User: An arginine juts from a helix beside an exposed strand of my target, a GCN5 family acetyltransferase from Pseudomonadota.

The target sequence is: MPHDTVIRPVQPGDLDALINLIADHAAYERATVDRENLRSALPKHIFGDAVRALILVADRAGDMIGYLSAAREFSTWNAANYLHMDCLYLAPTCRGDGIGGLLMKAAARYAADHDLGWMEWQTPDWNTGAIRFYERLGAVAKSKFRFSVAVKDLSAGEPEPACLDIA

The starting design, a 72-residue minibinder, is: MRRAQLYRYTLPDENPPEVAEAFAEVLRELGLPVGGDAAYTEEEILETRRRVRERLGIPLTLIIEPAPAGAR

Predicted structure:
């Protein structure tokens, strides 16, 4: 049955509600976010002239109950851009209602409209519920290590001699 | 100051079949285009949804997305 829900792009008036959902999402993954930084920095990337990211929200009768964020990325091997989904989060009381599928459908339509032929994303390996959901949509999982390092830690000091055989 | 962004809507298959017909009827009543390439302001889509919701008295689900360049 329909859930009386609107999937739509985020608007400037949604910012406070969106930040609350982002904070809830981070907490679900045992992390925190800097709310003041989000309020000051996020708008320029999702509104205005230099939009970097698509954010879709699920609005149920004035309650914002979920969001998806995505951005264009480039694949060297395919010589083509694709849509990278950075976040997909639903409020706990709204899971299992098909809202995640609606958000993904809207993102896929956005990708098609922008000649982005596929989507990629990541989820923590402990999130077996999300993994099952994505596999039911027909997504194919591949295991990889995700690395990160602060740029300053790589750009400081002298280059190290090569000590690994990298083919 | 800049061109307004236009949008399109999708009515997921989970909606009762009368929802799509009612959407088209309300769009015509509002003097708005109907058809697969039509684009609207977000406010036009949300007003159409509101009228259909009141007319049919049943819950409905709607997706709103930016329209492709050159629509409308």
């Amino acid at each position: 049955m329909p859930h009386d829900t609107v999937i739509r792009p985020v608007q400037p008036g949604d910012l406070d509600a969106l930040i609350n959902l982002i904070a809830d999402h981070a907490a679900y993954e045992r992390a925190t976010v800097d709310r003041e930084n989000l309020r000051s920095a996020l708008p320029k990337h999702i509104f205005g002239d230099a939009v970097r990211a698509l954010i879709l929200v699920a609005d149920r009768a004035g309650d914002m109950i979920g969001y998806l964020s995505a951005a264009r990325e480039f694949s060297t091997w395919n010589a083509a851009n694709y849509l990278h989904m950075d976040c997909l989060y639903l409020a706990p009381t709204c899971r299992g209602d098909g809202i995640g599928g609606l958000l993904m459908k809207a993102a896929a339509r956005y990708a098609a409209d922008h000649d982005l032929g596929w989507m990629e994303w990541q989820t923590p390996d402990w999130n077996t519920g999300a993994i099952r959901f994505y596999e039911r949509l027909g997504a194919v999982a591949k295991s990889k290590f995700r690395f990160s390092v602060a740029v300053k830690d790589l750009s400081a000091g002298e280059p190290e001699p090569a000590c690994l055989d990298i083919a | 100051m800049r061109r307004a962004q236009l949008y399109r809507y999708t009515l997921p298959d989970e909606n009762p079949p009368e929802v799509a017909e009612a959407f088209a009827e309300v769009l015509r009543e509002l003097g708005l285009p109907v058809g697969g390439d039509a684009a609207y302001t977000e406010e036009e889509i949300l007003e159409t949804r509101r009228r259909v919701r009141e007319r049919l008295g049943i819950p409905l689900t709607l997706i709103i997305e930016p329209a492709p360049a050159g629509a409308r």

How do they fit together?

Reply: That arginine is target R109, and the strand includes target T5 through P9. The binder's second strand pairs with it through backbone hydrogen bonds, while binder side chains reach across to the helix. All structures and binding effects here are computed, not measured.

User: The first step is E42→M, in the binder's second helix. What happens?

Reply: Computed binding goes up sharply, and this becomes the running best. The glutamate hydrogen-bonds to target Q11, whereas methionine lies against both R8 and Q11 of the target, and binder Y7 gains a hydrogen bond to Q11. A flexible, nonpolar side chain may suit the hydrocarbon stems of these polar residues.

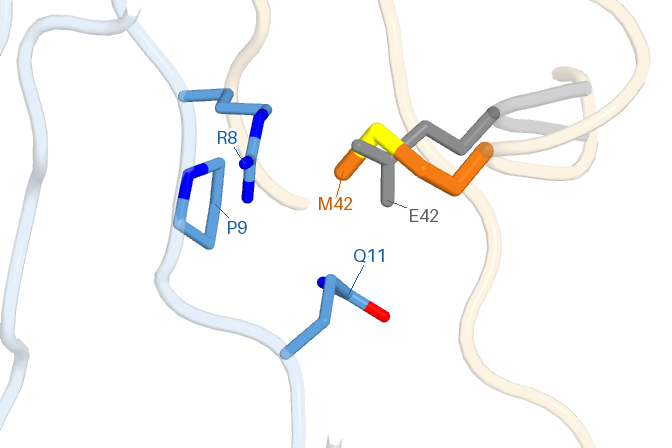
E42→M beside target R8, P9 and Q11, with the old side chain gray, the new one orange and target residues blue. Throughout, dashed lines are the polar contacts of just the one model drawn; only those that persist from model to model count as bonds in the text.

User: What about M1→I, at the binder's N-terminus?

Reply: Predicted affinity is lower, so methionine stays. It only grazes target G48, and isoleucine makes no lasting contact. Elsewhere, binder L62 gains contact with target V6, while binder E65 loses its contacts with target A106 and Y110. The local contacts do not explain the decline.

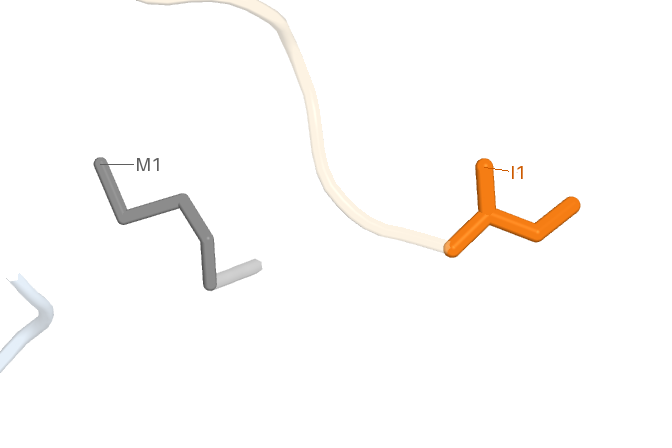
M1→I, with the old binder laid onto the new pose and no target residue near enough to draw.

User: And L62→D, in the binder's second strand?

Reply: This is predicted to be severely damaging, and it is dropped. The leucine's backbone hydrogen-bonds to target T5 and I7, but the aspartate variant cannot be placed reliably. Aspartate is a poor strand former and costly to bury, so it probably undermines the pairing.

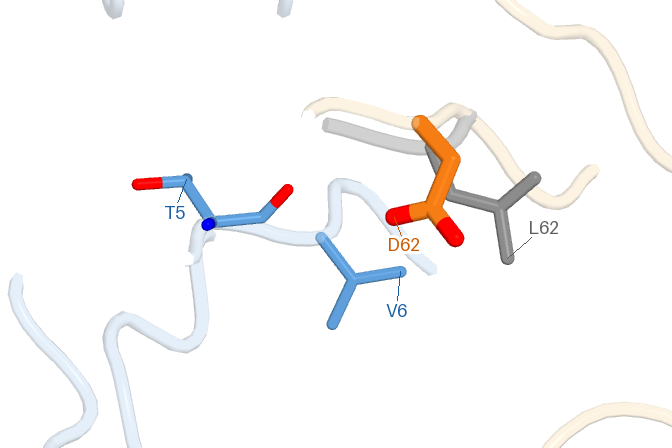
L62→D with target T5 and V6.

User: How does Y7→S fare in the binder's first strand?

Reply: It comes out far behind in the prediction, so tyrosine remains. Tyrosine rests against target P9 and hydrogen-bonds to target Q11; with serine, no convincing bound arrangement emerges. Aromatic rings stack well on proline, and serine is likely too small to cover that surface.

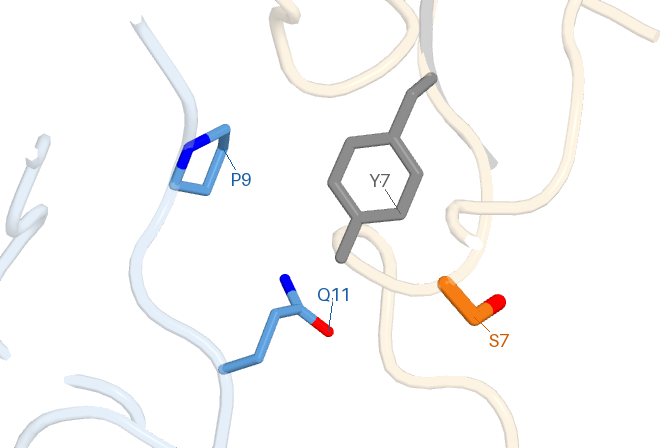
Y7→S near target P9 and Q11, with the variant laid onto the earlier design's pose.

User: What does I63→R do in the binder's second strand?

Reply: It is expected to reduce affinity greatly and is not kept. Isoleucine sits against target I7, while the arginine variant has no dependable docked position. Target I7, L102 and A106 form a nonpolar patch, which presumably offers little compensation for burying a charge.

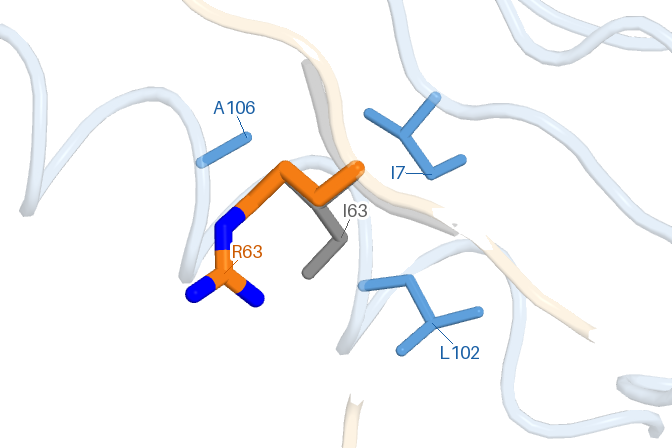
I63→R among target I7, L102 and A106.

User: Next is T41→S, in a binder loop.

Reply: Computed binding is essentially unchanged, and the running best stands. Neither residue holds a contact with the target, so the lost methyl group seems unimportant.

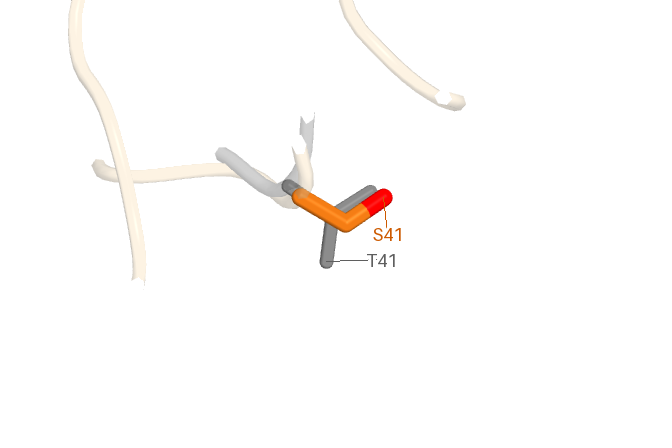
T41→S, with no target residue close enough to show.

User: And A38→S, also in a binder loop?

Reply: The replacement is predicted to be tolerated, without benefit, and is not carried forward. Neither alanine nor serine engages the target. Binder R49 gains a hydrogen bond to the backbone of target D4, to no evident effect.

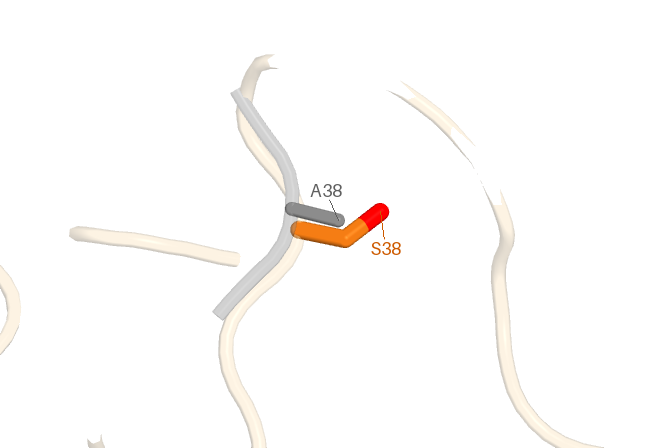
A38→S, with no target residue within drawing distance.

User: What about T10→K, in the binder's first strand?

Reply: Predicted affinity is about the same, so threonine stays. Threonine touches target R109 and hydrogen-bonds to it. Lysine still touches it but trades the bond for a nearby like charge, and binder E65 loses its contacts with target A106 and Y110. This suggests the hydrogen bond to R109 is dispensable.

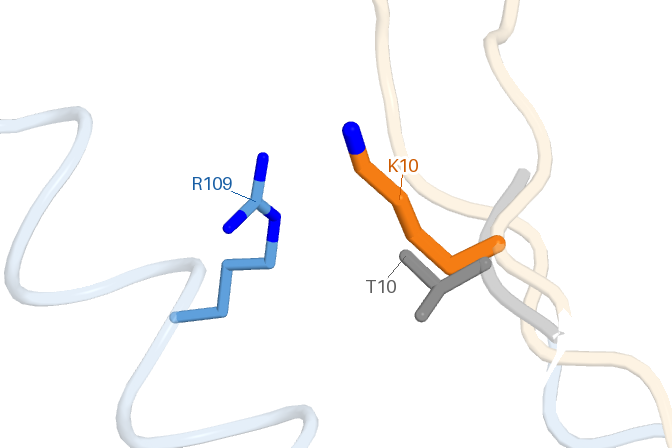
T10→K beside target R109.

User: How does E54→A do in the binder's second helix?

Reply: It comes out level in the prediction, leaving the running best as it is. Neither side chain has a persistent partner on the target, which may be why the charge matters little. The bond from binder R49 to the backbone of target D4 appears here too.

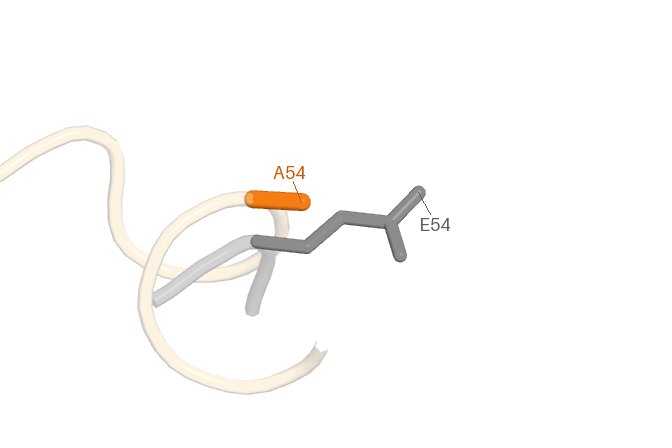
E54→A, with no target residue near enough to appear.

User: And L60→Q, in the loop before the binder's second strand?

Reply: Computed binding goes down steeply, and leucine is retained. Glutamine keeps the backbone hydrogen bond to target D4 and adds one to target T5, yet the binder shifts and its E65 loses contact with target A106 and Y110. Leucine may help seat this loop against the binder's own core, though the target contacts cannot establish that.

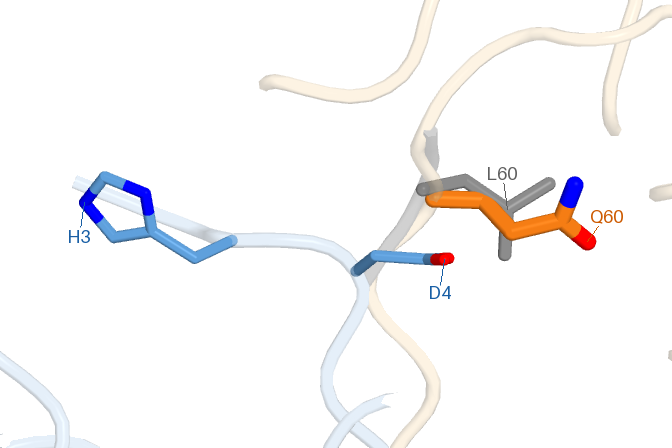
L60→Q with target H3 and D4.

User: The next step combines Y7→F and T10→I in the binder's first strand with G36→E in a loop. What is the result?

Reply: The combination is expected to enhance affinity and becomes the running best. Phenylalanine stays on target P9 without the hydrogen bond to target Q11. Isoleucine likewise lies against target R109 without bonding to it, and binder E36 has no regular partner.

Binder L46 and L62 now meet target V6, and binder R49 bonds to the backbone of target D4. Binder E65 loses its packing against target A106 and R109 and its bond to target Y110. Nonpolar contact appears sufficient at binder positions 7 and 10, but no single replacement can take the credit.

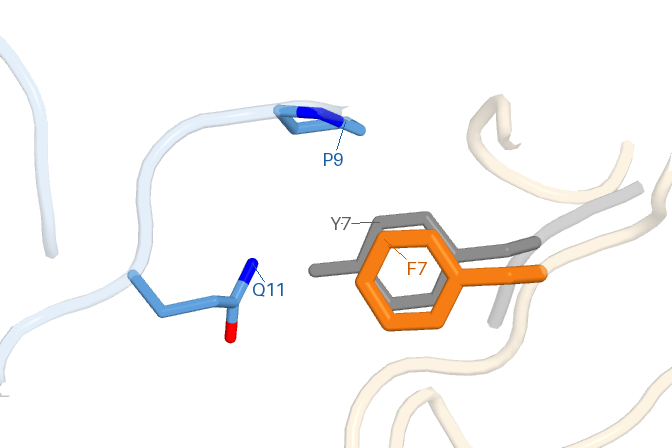
Y7→F beside target P9 and Q11.

User: What about R49→W in the binder's second helix, P59→F in the following loop and I63→M in the second strand, all together?

Reply: They come out behind in the prediction, and none is kept. Tryptophan touches target D4 and V6 but gives up arginine's salt bridge and hydrogen bond to D4. Phenylalanine meets target H3 and D4, as proline does, and methionine adds target L102 to the contacts with I7 and K105.

Binder R53 and T61 gain some packing, but T61 loses hydrogen bonds to the backbone of target D4 and T5. The lost polar contacts may outweigh the added packing, although the responsible replacement is not isolated.

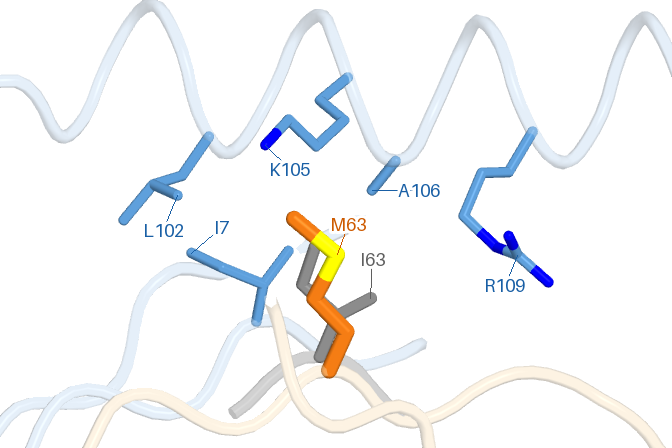
I63→M among target I7, L102, K105, A106 and R109.

User: And E65→V alone, in the binder's second strand?

Reply: Predicted affinity is higher, making this the running best. Glutamate forms a salt bridge with target R109 but also lies near the negative target D113. Valine instead nestles against target A106. Binder R8 gains packing with target D113, binder T61 meets target L102, and the backbone of binder E36 bonds to target R109, while some contacts from the binder's second helix lapse.

Valine probably helps by removing repulsion and putting a strand-favoring, nonpolar side chain against the alanine.

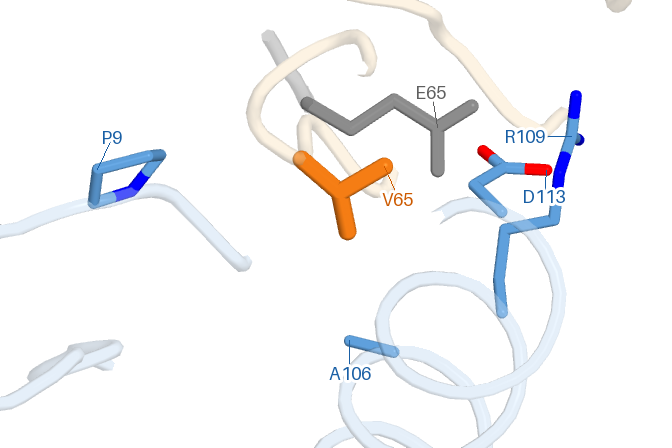
E65→V with target P9, A106, R109 and D113.

User: What happens with Y9→F in the binder's first strand, together with R49→F and V65→E?

Reply: Computed binding goes down, so the running best holds. Tyrosine only brushes target R109, and its replacement makes no stable contact. Binder F49 lies against target D4 and V6 without the salt bridge. Binder E65 exchanges the contact with target A106 for its earlier place by target R109 and D113. Undoing the valine plausibly contributes, given the previous step, but the other replacements may matter too.

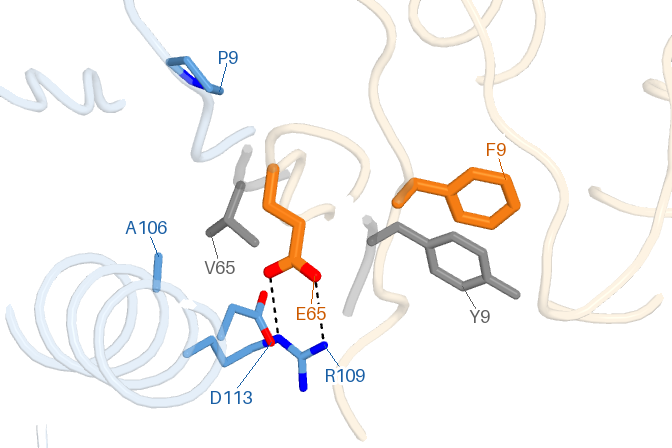
V65→E and Y9→F with target P9, A106, R109 and D113.

User: How does the binder fare with R49→Y by itself?

Reply: Predicted affinity hardly moves, and arginine stays. Tyrosine keeps the contact with target V6 but loses the salt bridge to target D4, while other binder residues gain contacts with target H3, T5 and P9. The salt bridge thus looks replaceable, so its loss alone may not explain the earlier results with aromatic residues here.

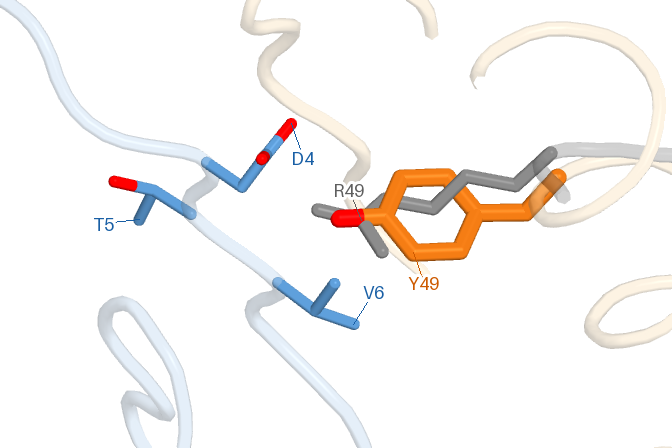
R49→Y beside target D4, T5 and V6.

User: And P66→L, in the binder's second strand?

Reply: It is predicted to be highly damaging, so proline is kept. Proline fits against target P9, L54 and Y110, whereas the leucine variant finds no trustworthy placement. The compact ring likely matches this recess and steadies the backbone in a way the larger leucine cannot.

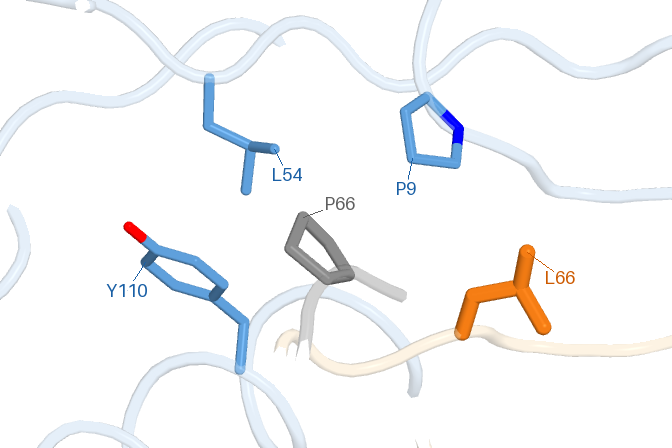
P66→L near target P9, L54 and Y110, with the variant laid onto the earlier design's pose.

User: Which design is best overall?

Reply: The one carrying Y7→F, T10→I, G36→E, E42→M and E65→V. It comes out far ahead of the start in the prediction, with a confidently modelled interface.

Its sequence is: MRRAQLFRYILPDENPPEVAEAFAEVLRELGLPVGEDAAYTMEEILETRRRVRERLGIPLTLIIVPAPAGAR

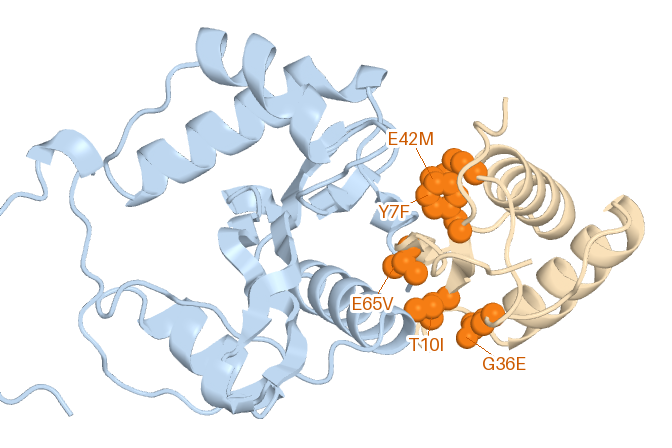
The whole final complex, with the target pale blue, the binder pale orange and side chains that differ from the start as orange spheres.

User: What does this target want from a binder?

Reply: The predictions favor a nonpolar binder strand paired with target T5 and I7. Binder L62 and I64 supply the backbone bonds, I63 covers target I7, V65 meets target A106, and P66 fits against target P9, L54 and Y110.

Around that strand, they favor an aromatic ring at binder position 7, over target P9, and leucine at position 60. Methionine is preferred to glutamate at position 42, although its contacts do not persist in the final model. Binder arginines pair with target D4 and D113, and binder D37 pairs with target R109, though position 49 also accepts tyrosine. Position 10 accommodates varied side chains that lie against target R109.

The predictions argue against aspartate at binder position 62, arginine at 63, glutamate at 65, a small polar residue at 7, glutamine at 60 and leucine in place of the compact proline at 66.